Biochemist: The target is a BRCT domain-containing protein, or possibly one domain of it: MEELHFVYINANGRIGVHSIQSISYSENHIQGICKNTDRIKTFRKDRILKQYDSPEQAIQECTSFLPENYSHLTKQSGPKKNTFDVCFTGFKKADKERLVDKANEQGLTVRTSVTQSLQMLCCGYNAGPSKVSAARMKGTIIIDEPGFIHFLETGEIPDE

The starting design is a 93-residue minibinder: MSWDELERRLESFIRDFEPRVRREMRRLFREIRRARGRREGERLLRRMINYMDDELDNPAIGIRGRPPTDRELRIARARARLLFYKIRRAIRQ

Backbone model:
Amino acid sequence: MEELHFVYINANGRIGVHSIQSISYSENHIQGICKNTDRIKTFRKDRILKQYDSPEQAIQECTSFLPENYSHLTKQSGPKKNTFDVCFTGFKKADKERLVDKANEQGLTVRTSVTQSLQMLCCGYNAGPSKVSAARMKGTIIIDEPGFIHFLETGEIPDE
Amino acid sequence: MSWDELERRLESFIRDFEPRVRREMRRLFREIRRARGRREGERLLRRMINYMDDELDNPAIGIRGRPPTDRELRIARARARLLFYKIRRAIRQ
């Protein structure tokens, strides 16, 4: 049965060693059963820093990898807080203020621009084309007002 | 929001996770629901949040057997954040 031993950096910037078996490959990910825990885990291929012939070699060399050299692979390029960022575009002033109040009441963080860390762009009638284009380029969730209200009330996000 | 409604939201959120993740999330939720006081409840919620953050960093998708897309991860993180906020409010009431 094929085994893989490697040094990996997670989204939080922590570097560690993994040994997996029962490996499944996809375009951008590797999935396998961790030998230490018998838990299935999915790993991004671009976060595998180096593969080794044995877990002992990986452990020995793990400390030579510095997280600051791999900041482009971690969430640390965005806000360090565990926040949920939403931006509203294309609403009349009073409607936007009402939606911002609802977002704040639910503990969301309102932003004025589409940053890399933005999780949701809520679009009204006159949504700005540059904001919508930026959101699509970054893979940001795009939602209309009814969908946003439904999300706040139920926790569900419409398909699409 | 009642604890029964929160439980239904939890079940909807974890539906597509593997059985191990669903069991652990249910266990932590029950412990939070039974917590004797705000401080214990918030400590247990922090454990639940940290557990889910780790799972979303290295996700497994149950019987579907494929890695999630970046969009699916963004959706899961959004749903988790709102759920945890509502649980925190219930603890503090």

How does it sit?

Structural biologist: All structures and binding effects here come from computation, not laboratory measurement. The binder leans mainly on helix 4, whose Ile75, Ala78 and Leu82 cover a hydrophobic patch made by target Phe84, Ile141, Phe151, Leu152 and Ile157. Around it, binder Arg74, Arg79 and Arg81 hydrogen-bond to target backbone. Helices 1 to 3 and a loop add further contacts.

Biochemist: How does Arg77Asp rank against the start?

Structural biologist: Above it in predicted binding, so this candidate becomes the incumbent, the design to beat. Binder Arg77, on helix 4, sits near the similarly charged target Lys75. Aspartate makes no lasting contact, so the gain probably comes from relieving repulsion.

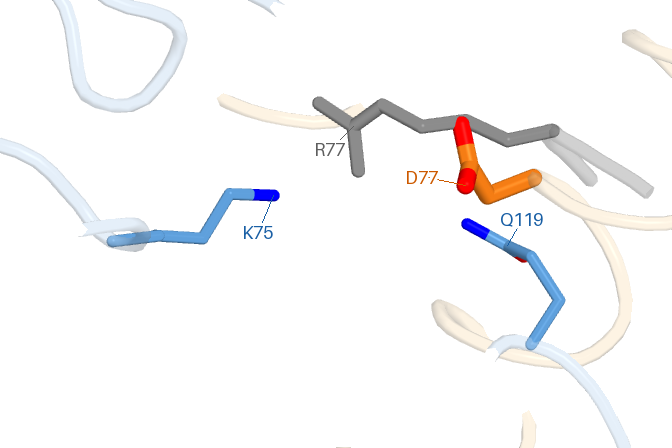
Arg77Asp near target Lys75 and Gln119, with the old side chain gray, the new one orange and target residues blue. Throughout, dashed lines are the polar contacts of just the one model drawn; the text follows the consensus of the predictions, so the two can differ.

Biochemist: Does Arg71Ala improve binding?

Structural biologist: No, predicted binding falls sharply, and the incumbent stays. Arg71, on helix 4, only grazes target Pro158, Asp159 and Glu160, and alanine loses that touch. Such light contact hardly explains the drop, though attraction to this acidic tail may matter.

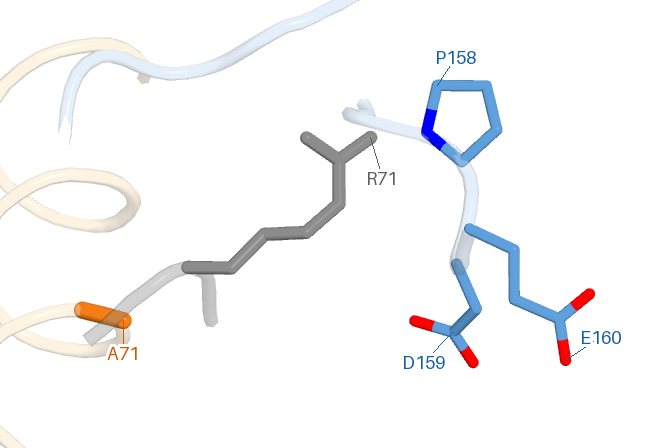
Arg71Ala beside target Pro158, Asp159 and Glu160.

Biochemist: A colleague thinks Arg79Asp binds more poorly than the incumbent. Is that so?

Structural biologist: Yes, far more poorly by prediction, so it is dropped. Arg79 hydrogen-bonds to the backbone of target Gly155 and rests against Ile157. The candidate has no reliable pose to inspect, but aspartate cannot donate that bond and might be repelled by target Glu156.

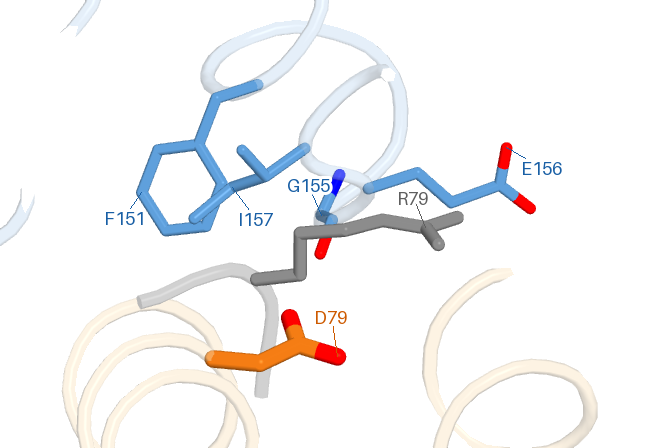
Arg79Asp with target Phe151, Gly155, Glu156 and Ile157.

Biochemist: What does Asn50Arg + Ile75Leu do to affinity?

Structural biologist: It greatly lowers predicted affinity, and neither substitution is kept. Asn50, on helix 3, brushes target Arg14, while Ile75 lies against target Ile157. No convincing pose emerges. Arginine might repel Arg14, or leucine's different branching might fit poorly; the pair cannot tell us which.

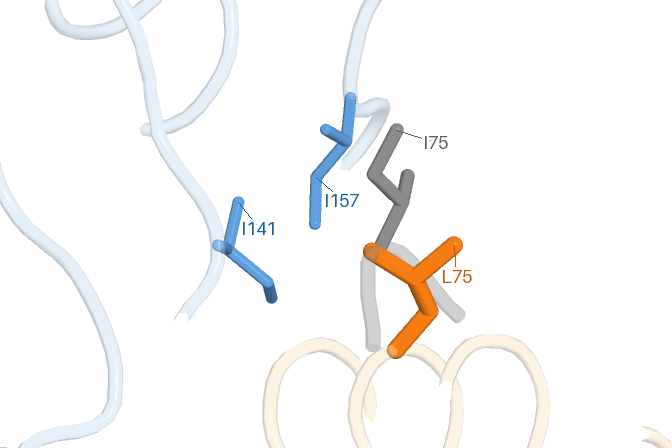
Ile75Leu with target Ile141 and Ile157.

Biochemist: Where does Asp77Leu rank?

Structural biologist: Below the incumbent in the predictions, so aspartate stays. Leucine skims target Asn12, where aspartate has no steady partner. Contacts elsewhere reshuffle, with binder Arg81 losing its bond to the backbone of target Thr83. Since aspartate beats both arginine and leucine, negative charge near target Lys75 may help in itself.

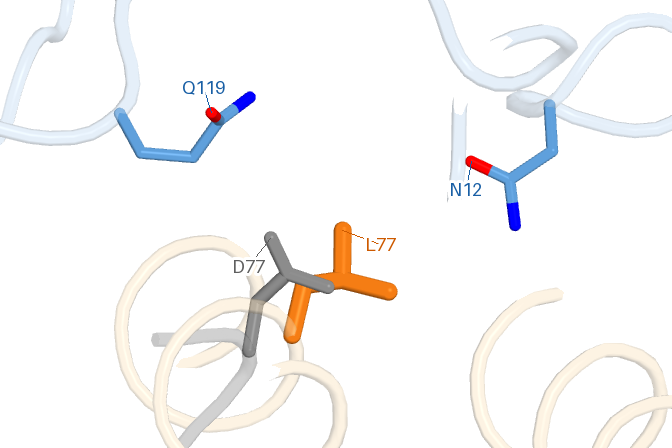
Asp77Leu near target Asn12 and Gln119.

Biochemist: Does Arg79Lys + Lys86Met bind better?

Structural biologist: No, it is predicted to bind worse and is set aside. Lys79 forms a salt bridge with target Glu156 but gives up arginine's bond to the Gly155 backbone. Further along helix 4, methionine loses Lys86's hydrogen bond to target Gln106. Either loss could outweigh the new bridge.

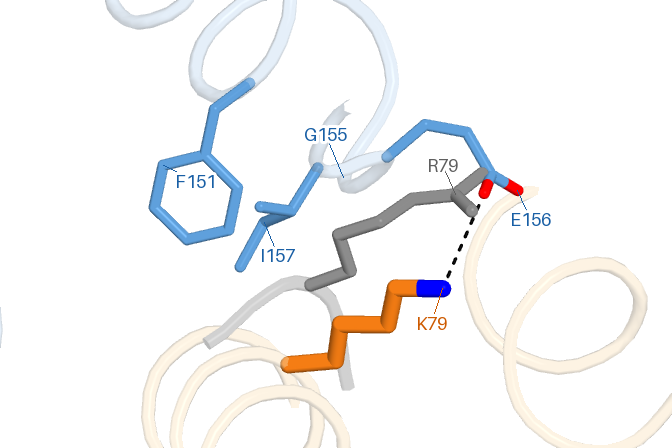
Arg79Lys with target Phe151, Gly155, Glu156 and Ile157.

Biochemist: Is Glu55Asp + Lys86Arg a weaker binder than the incumbent?

Structural biologist: No, predicted binding is comparable, and the incumbent holds. On helix 3, the shorter Asp55 loses glutamate's salt bridge to target Arg39 and just reaches Lys41, while binder Glu18 picks up Arg39. Arg86 keeps the bond to target Gln106 and adds one to the Leu152 backbone. Gains and losses may cancel.

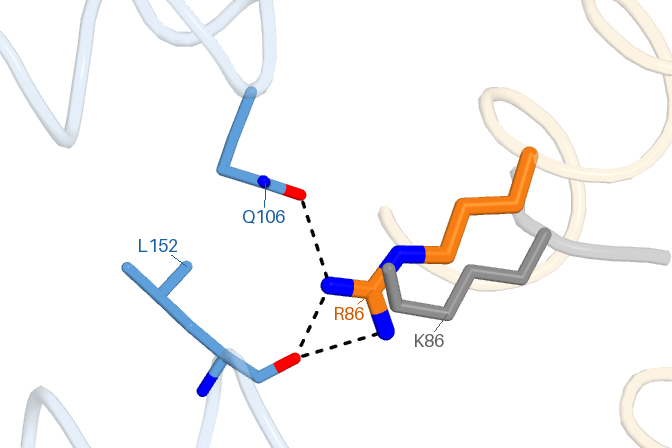
Lys86Arg with target Gln106 and Leu152.

Biochemist: What is the effect of Asp53Arg + Leu73Tyr?

Structural biologist: Predicted affinity rises, and both enter the incumbent. Asp53, on helix 3, has a salt bridge with target Lys80. Arginine instead lies along that lysine, despite their like charges, and hydrogen-bonds to target Asn82. Binder Arg81 also gains packing against target Gln119. Neither residue at 73 holds a target contact, so arginine's reach is the likelier explanation, though it is not tested alone.

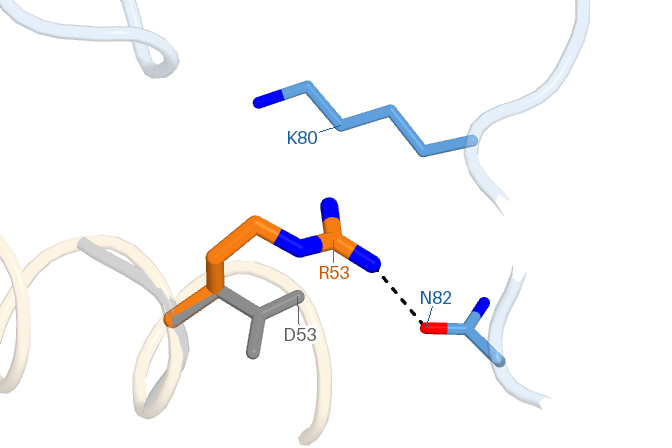
Asp53Arg with target Lys80 and Asn82, the old binder laid onto the new pose.

Biochemist: How does Arg53Tyr + Leu56Val compare?

Structural biologist: It ranks lower in modelled binding and is discarded. The pose moves, and Tyr53 settles against target Ala11 and Lys75, abandoning Lys80 and Asn82. Binder Arg81 also leaves target Gln119. Position 56 has no stable contact either way. The new packing may be a poor exchange for the Asn82 bond.

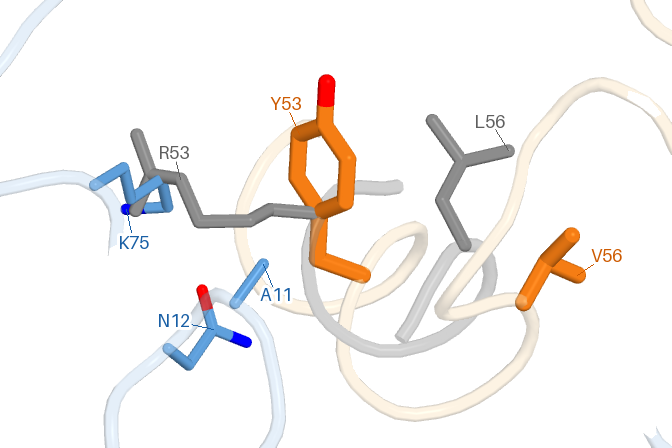
Arg53Tyr + Leu56Val near target Ala11, Asn12 and Lys75, the old binder laid onto the new pose.

Biochemist: Does Arg79Val + Tyr85Val strengthen binding?

Structural biologist: Yes, predicted binding goes up, giving a new incumbent. Val79 surrenders arginine's contacts with target Gly155, Glu156 and Ile157, and only brushes Phe151 and Gly155. On the same helix, Val85 keeps tyrosine's packing against target Gly107 but not Gln106. Elsewhere, binder Ile49 meets target Asn82, and binder Asn58 pairs backbones with target Thr42. Smaller side chains may let the binder seat differently; evidently Arg79 is not indispensable.

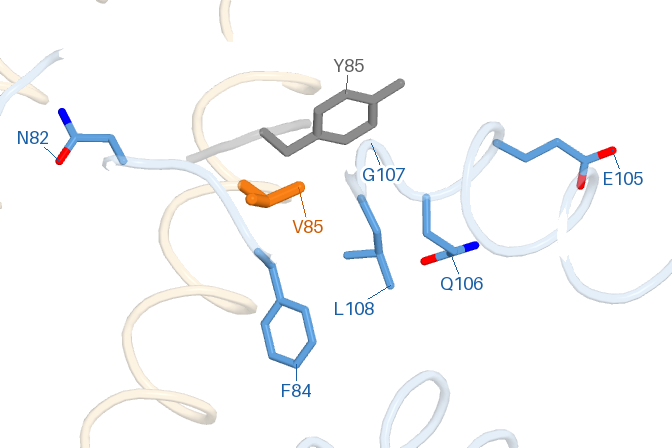
Tyr85Val with target Asn82, Phe84, Gln106 and Gly107.

Biochemist: My colleague expects Arg20Lys to weaken binding. Does it?

Structural biologist: No, the prediction is about level, so Arg20 stays. This helix 2 position lies near target Arg39. Lysine adds some packing there but preserves the like-charge pairing, which may be why little changes.

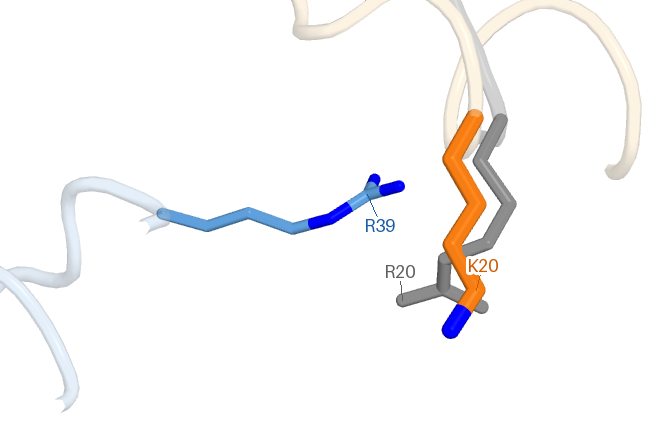
Arg20Lys beside target Arg39.

Biochemist: What happens to affinity with Glu18Val + Arg71Leu?

Structural biologist: It drops steeply in the prediction, so neither is adopted. Here the binder's loop residue Glu18 forms a salt bridge with target Arg39, and Arg71 with target Glu160. Both hydrophobic replacements lose their partners. The blame cannot be divided, but the result agrees with Arg71Ala.

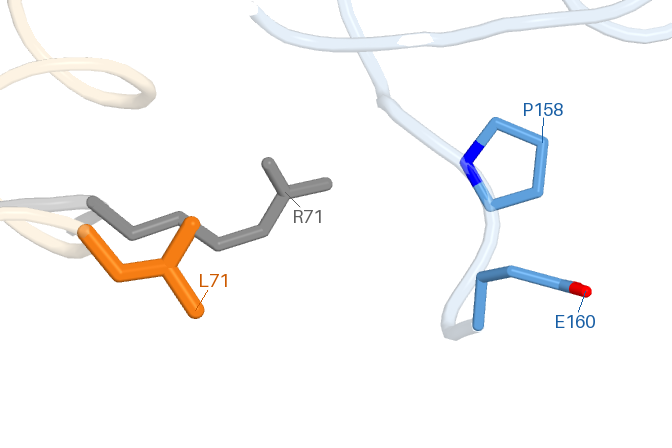
Arg71Leu near target Pro158 and Glu160.

Biochemist: Where would you rank Arg66Glu + Arg74Tyr + Val79Phe + Val85Pro?

Structural biologist: Far below the incumbent in predicted binding, and it goes no further. In the incumbent, loop residue Arg66 bonds through its backbone to target Gln31, Arg74 bonds to the backbones of target Lys138 and Gly139, and the valines sit by target Phe151 and Gly107. The candidate's pose is too uncertain to read. Losing Arg74's bonds, crowding by phenylalanine or a proline kink in helix 4 could each contribute.

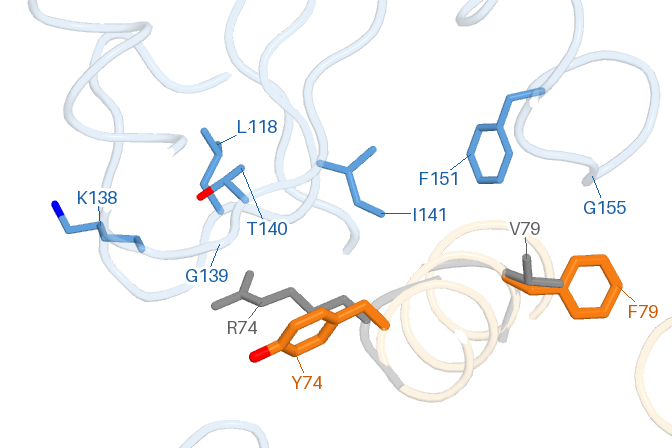
Arg74Tyr and Val79Phe near target Lys138, Gly139, Ile141 and Phe151, the variant laid onto the earlier design's pose.

Biochemist: Is binding any better with Pro59Ala + Val79Arg?

Structural biologist: Yes, it is predicted to improve, and both carry forward. Pro59, in a binder loop, rests on target Thr42. Alanine also packs against target Lys41 and makes backbone hydrogen bonds with Thr42, perhaps helped by having the amide hydrogen that proline lacks. Arg79 recovers its bond to target Gly155. Either change could be responsible.

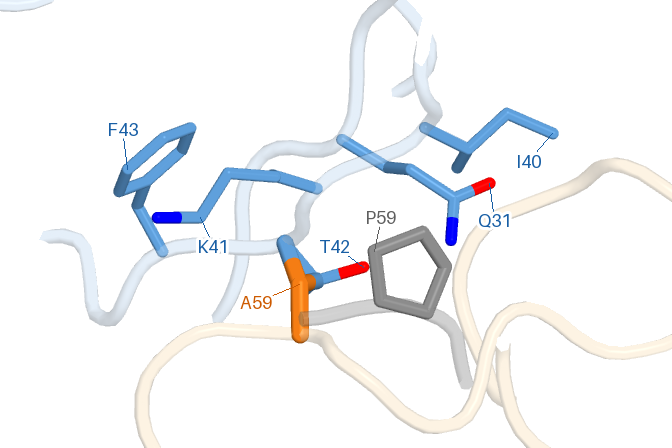
Pro59Ala with target Ile40, Lys41 and Thr42.

Biochemist: Does Glu18Asp + Pro68Leu + Val85Leu + Arg89Gly bind more poorly than the incumbent?

Structural biologist: No, more strongly by prediction, and it takes over. The pose shifts. Asp18 forms a salt bridge with target Arg39, whereas the incumbent's Glu18 only grazes target Ile40. Leu85 trades valine's packing on target Gly107 for light contact spanning Asn82, Phe84 and Gln106 to Leu108. Loop position 68 lets go of target Thr42, as does Ala59, and Gly89 loses arginine's hold on target Glu105 and Gln106. Meanwhile, binder Arg81 engages target Asn82 and Arg79 packs against target Ile157. Helix 4 may sit better overall, but no single substitution can be credited.

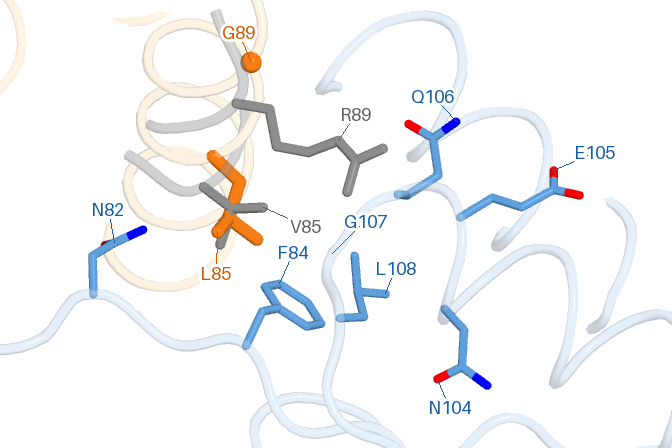
Val85Leu + Arg89Gly with target Asn82, Phe84, Glu105, Gln106 and Gly107.

Biochemist: What does Arg46Ser + Arg53Glu + Pro67Glu + Asp70Gln do?

Structural biologist: It lowers computed affinity, so the incumbent remains. Position 46 stays without a steady partner, and the rest make only glancing contacts: 53 moves from target Lys80 to Asn12, Glu67 newly meets target Asn28 and His29, and 70 adds target Lys138 to Gly139. The binder shifts and its Arg81 loses target Asn82, which may matter more than these touches.

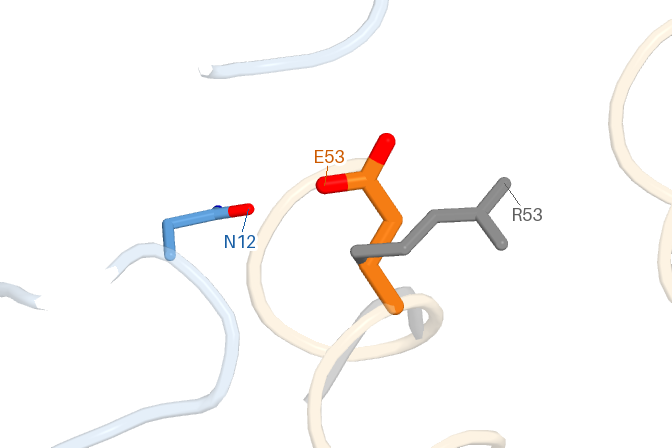
Arg53Glu near target Asn12, the old binder laid onto the new pose.

Biochemist: Which design is best overall?

Structural biologist: The one carrying Glu18Asp + Asp53Arg + Pro59Ala + Pro68Leu + Leu73Tyr + Arg77Asp + Tyr85Leu + Arg89Gly relative to the start. It is predicted to bind far better, with a confidently modelled interface: MSWDELERRLESFIRDFDPRVRREMRRLFREIRRARGRREGERLLRRMINYMRDELDNAAIGIRGRPLTDREYRIADARARLLFLKIRGAIRQ

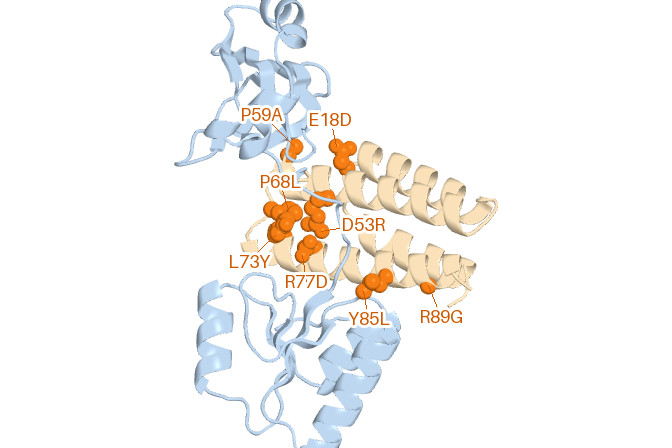
The final complex, with the target pale blue, the binder pale orange and side chains that differ from the start as orange spheres.

Biochemist: So what does this target want from a binder?

Structural biologist: The predictions favor an intact helix 4, with nonpolar Ile75, Ala78 and Leu82 against target Ile157, Phe84, Phe151 and Leu152. Around them go long hydrogen-bond donors: Arg74 for target Lys138 and Gly139, Arg81 for Asn82 and Thr83, Arg79 for Gly155, and lysine or arginine at 86 for Gln106. Valine at 79 also appears in an improved design. Binder Arg9 and Ser12 hold the target's Leu152 to Glu156 stretch, while binder Ile49 and Phe84 flank target Asn82.

They also favor arginine at 71 near the target's acidic tail, aspartate at 77 near target Lys75 and, less certainly, an acid at 18 for target Arg39. Arginine at 53 and a modest aliphatic residue at 85 are supported only in combinations. Avoid aspartate at 79, arginine or leucine at 77, stripping the charge from 71 and, on general grounds, proline within helix 4.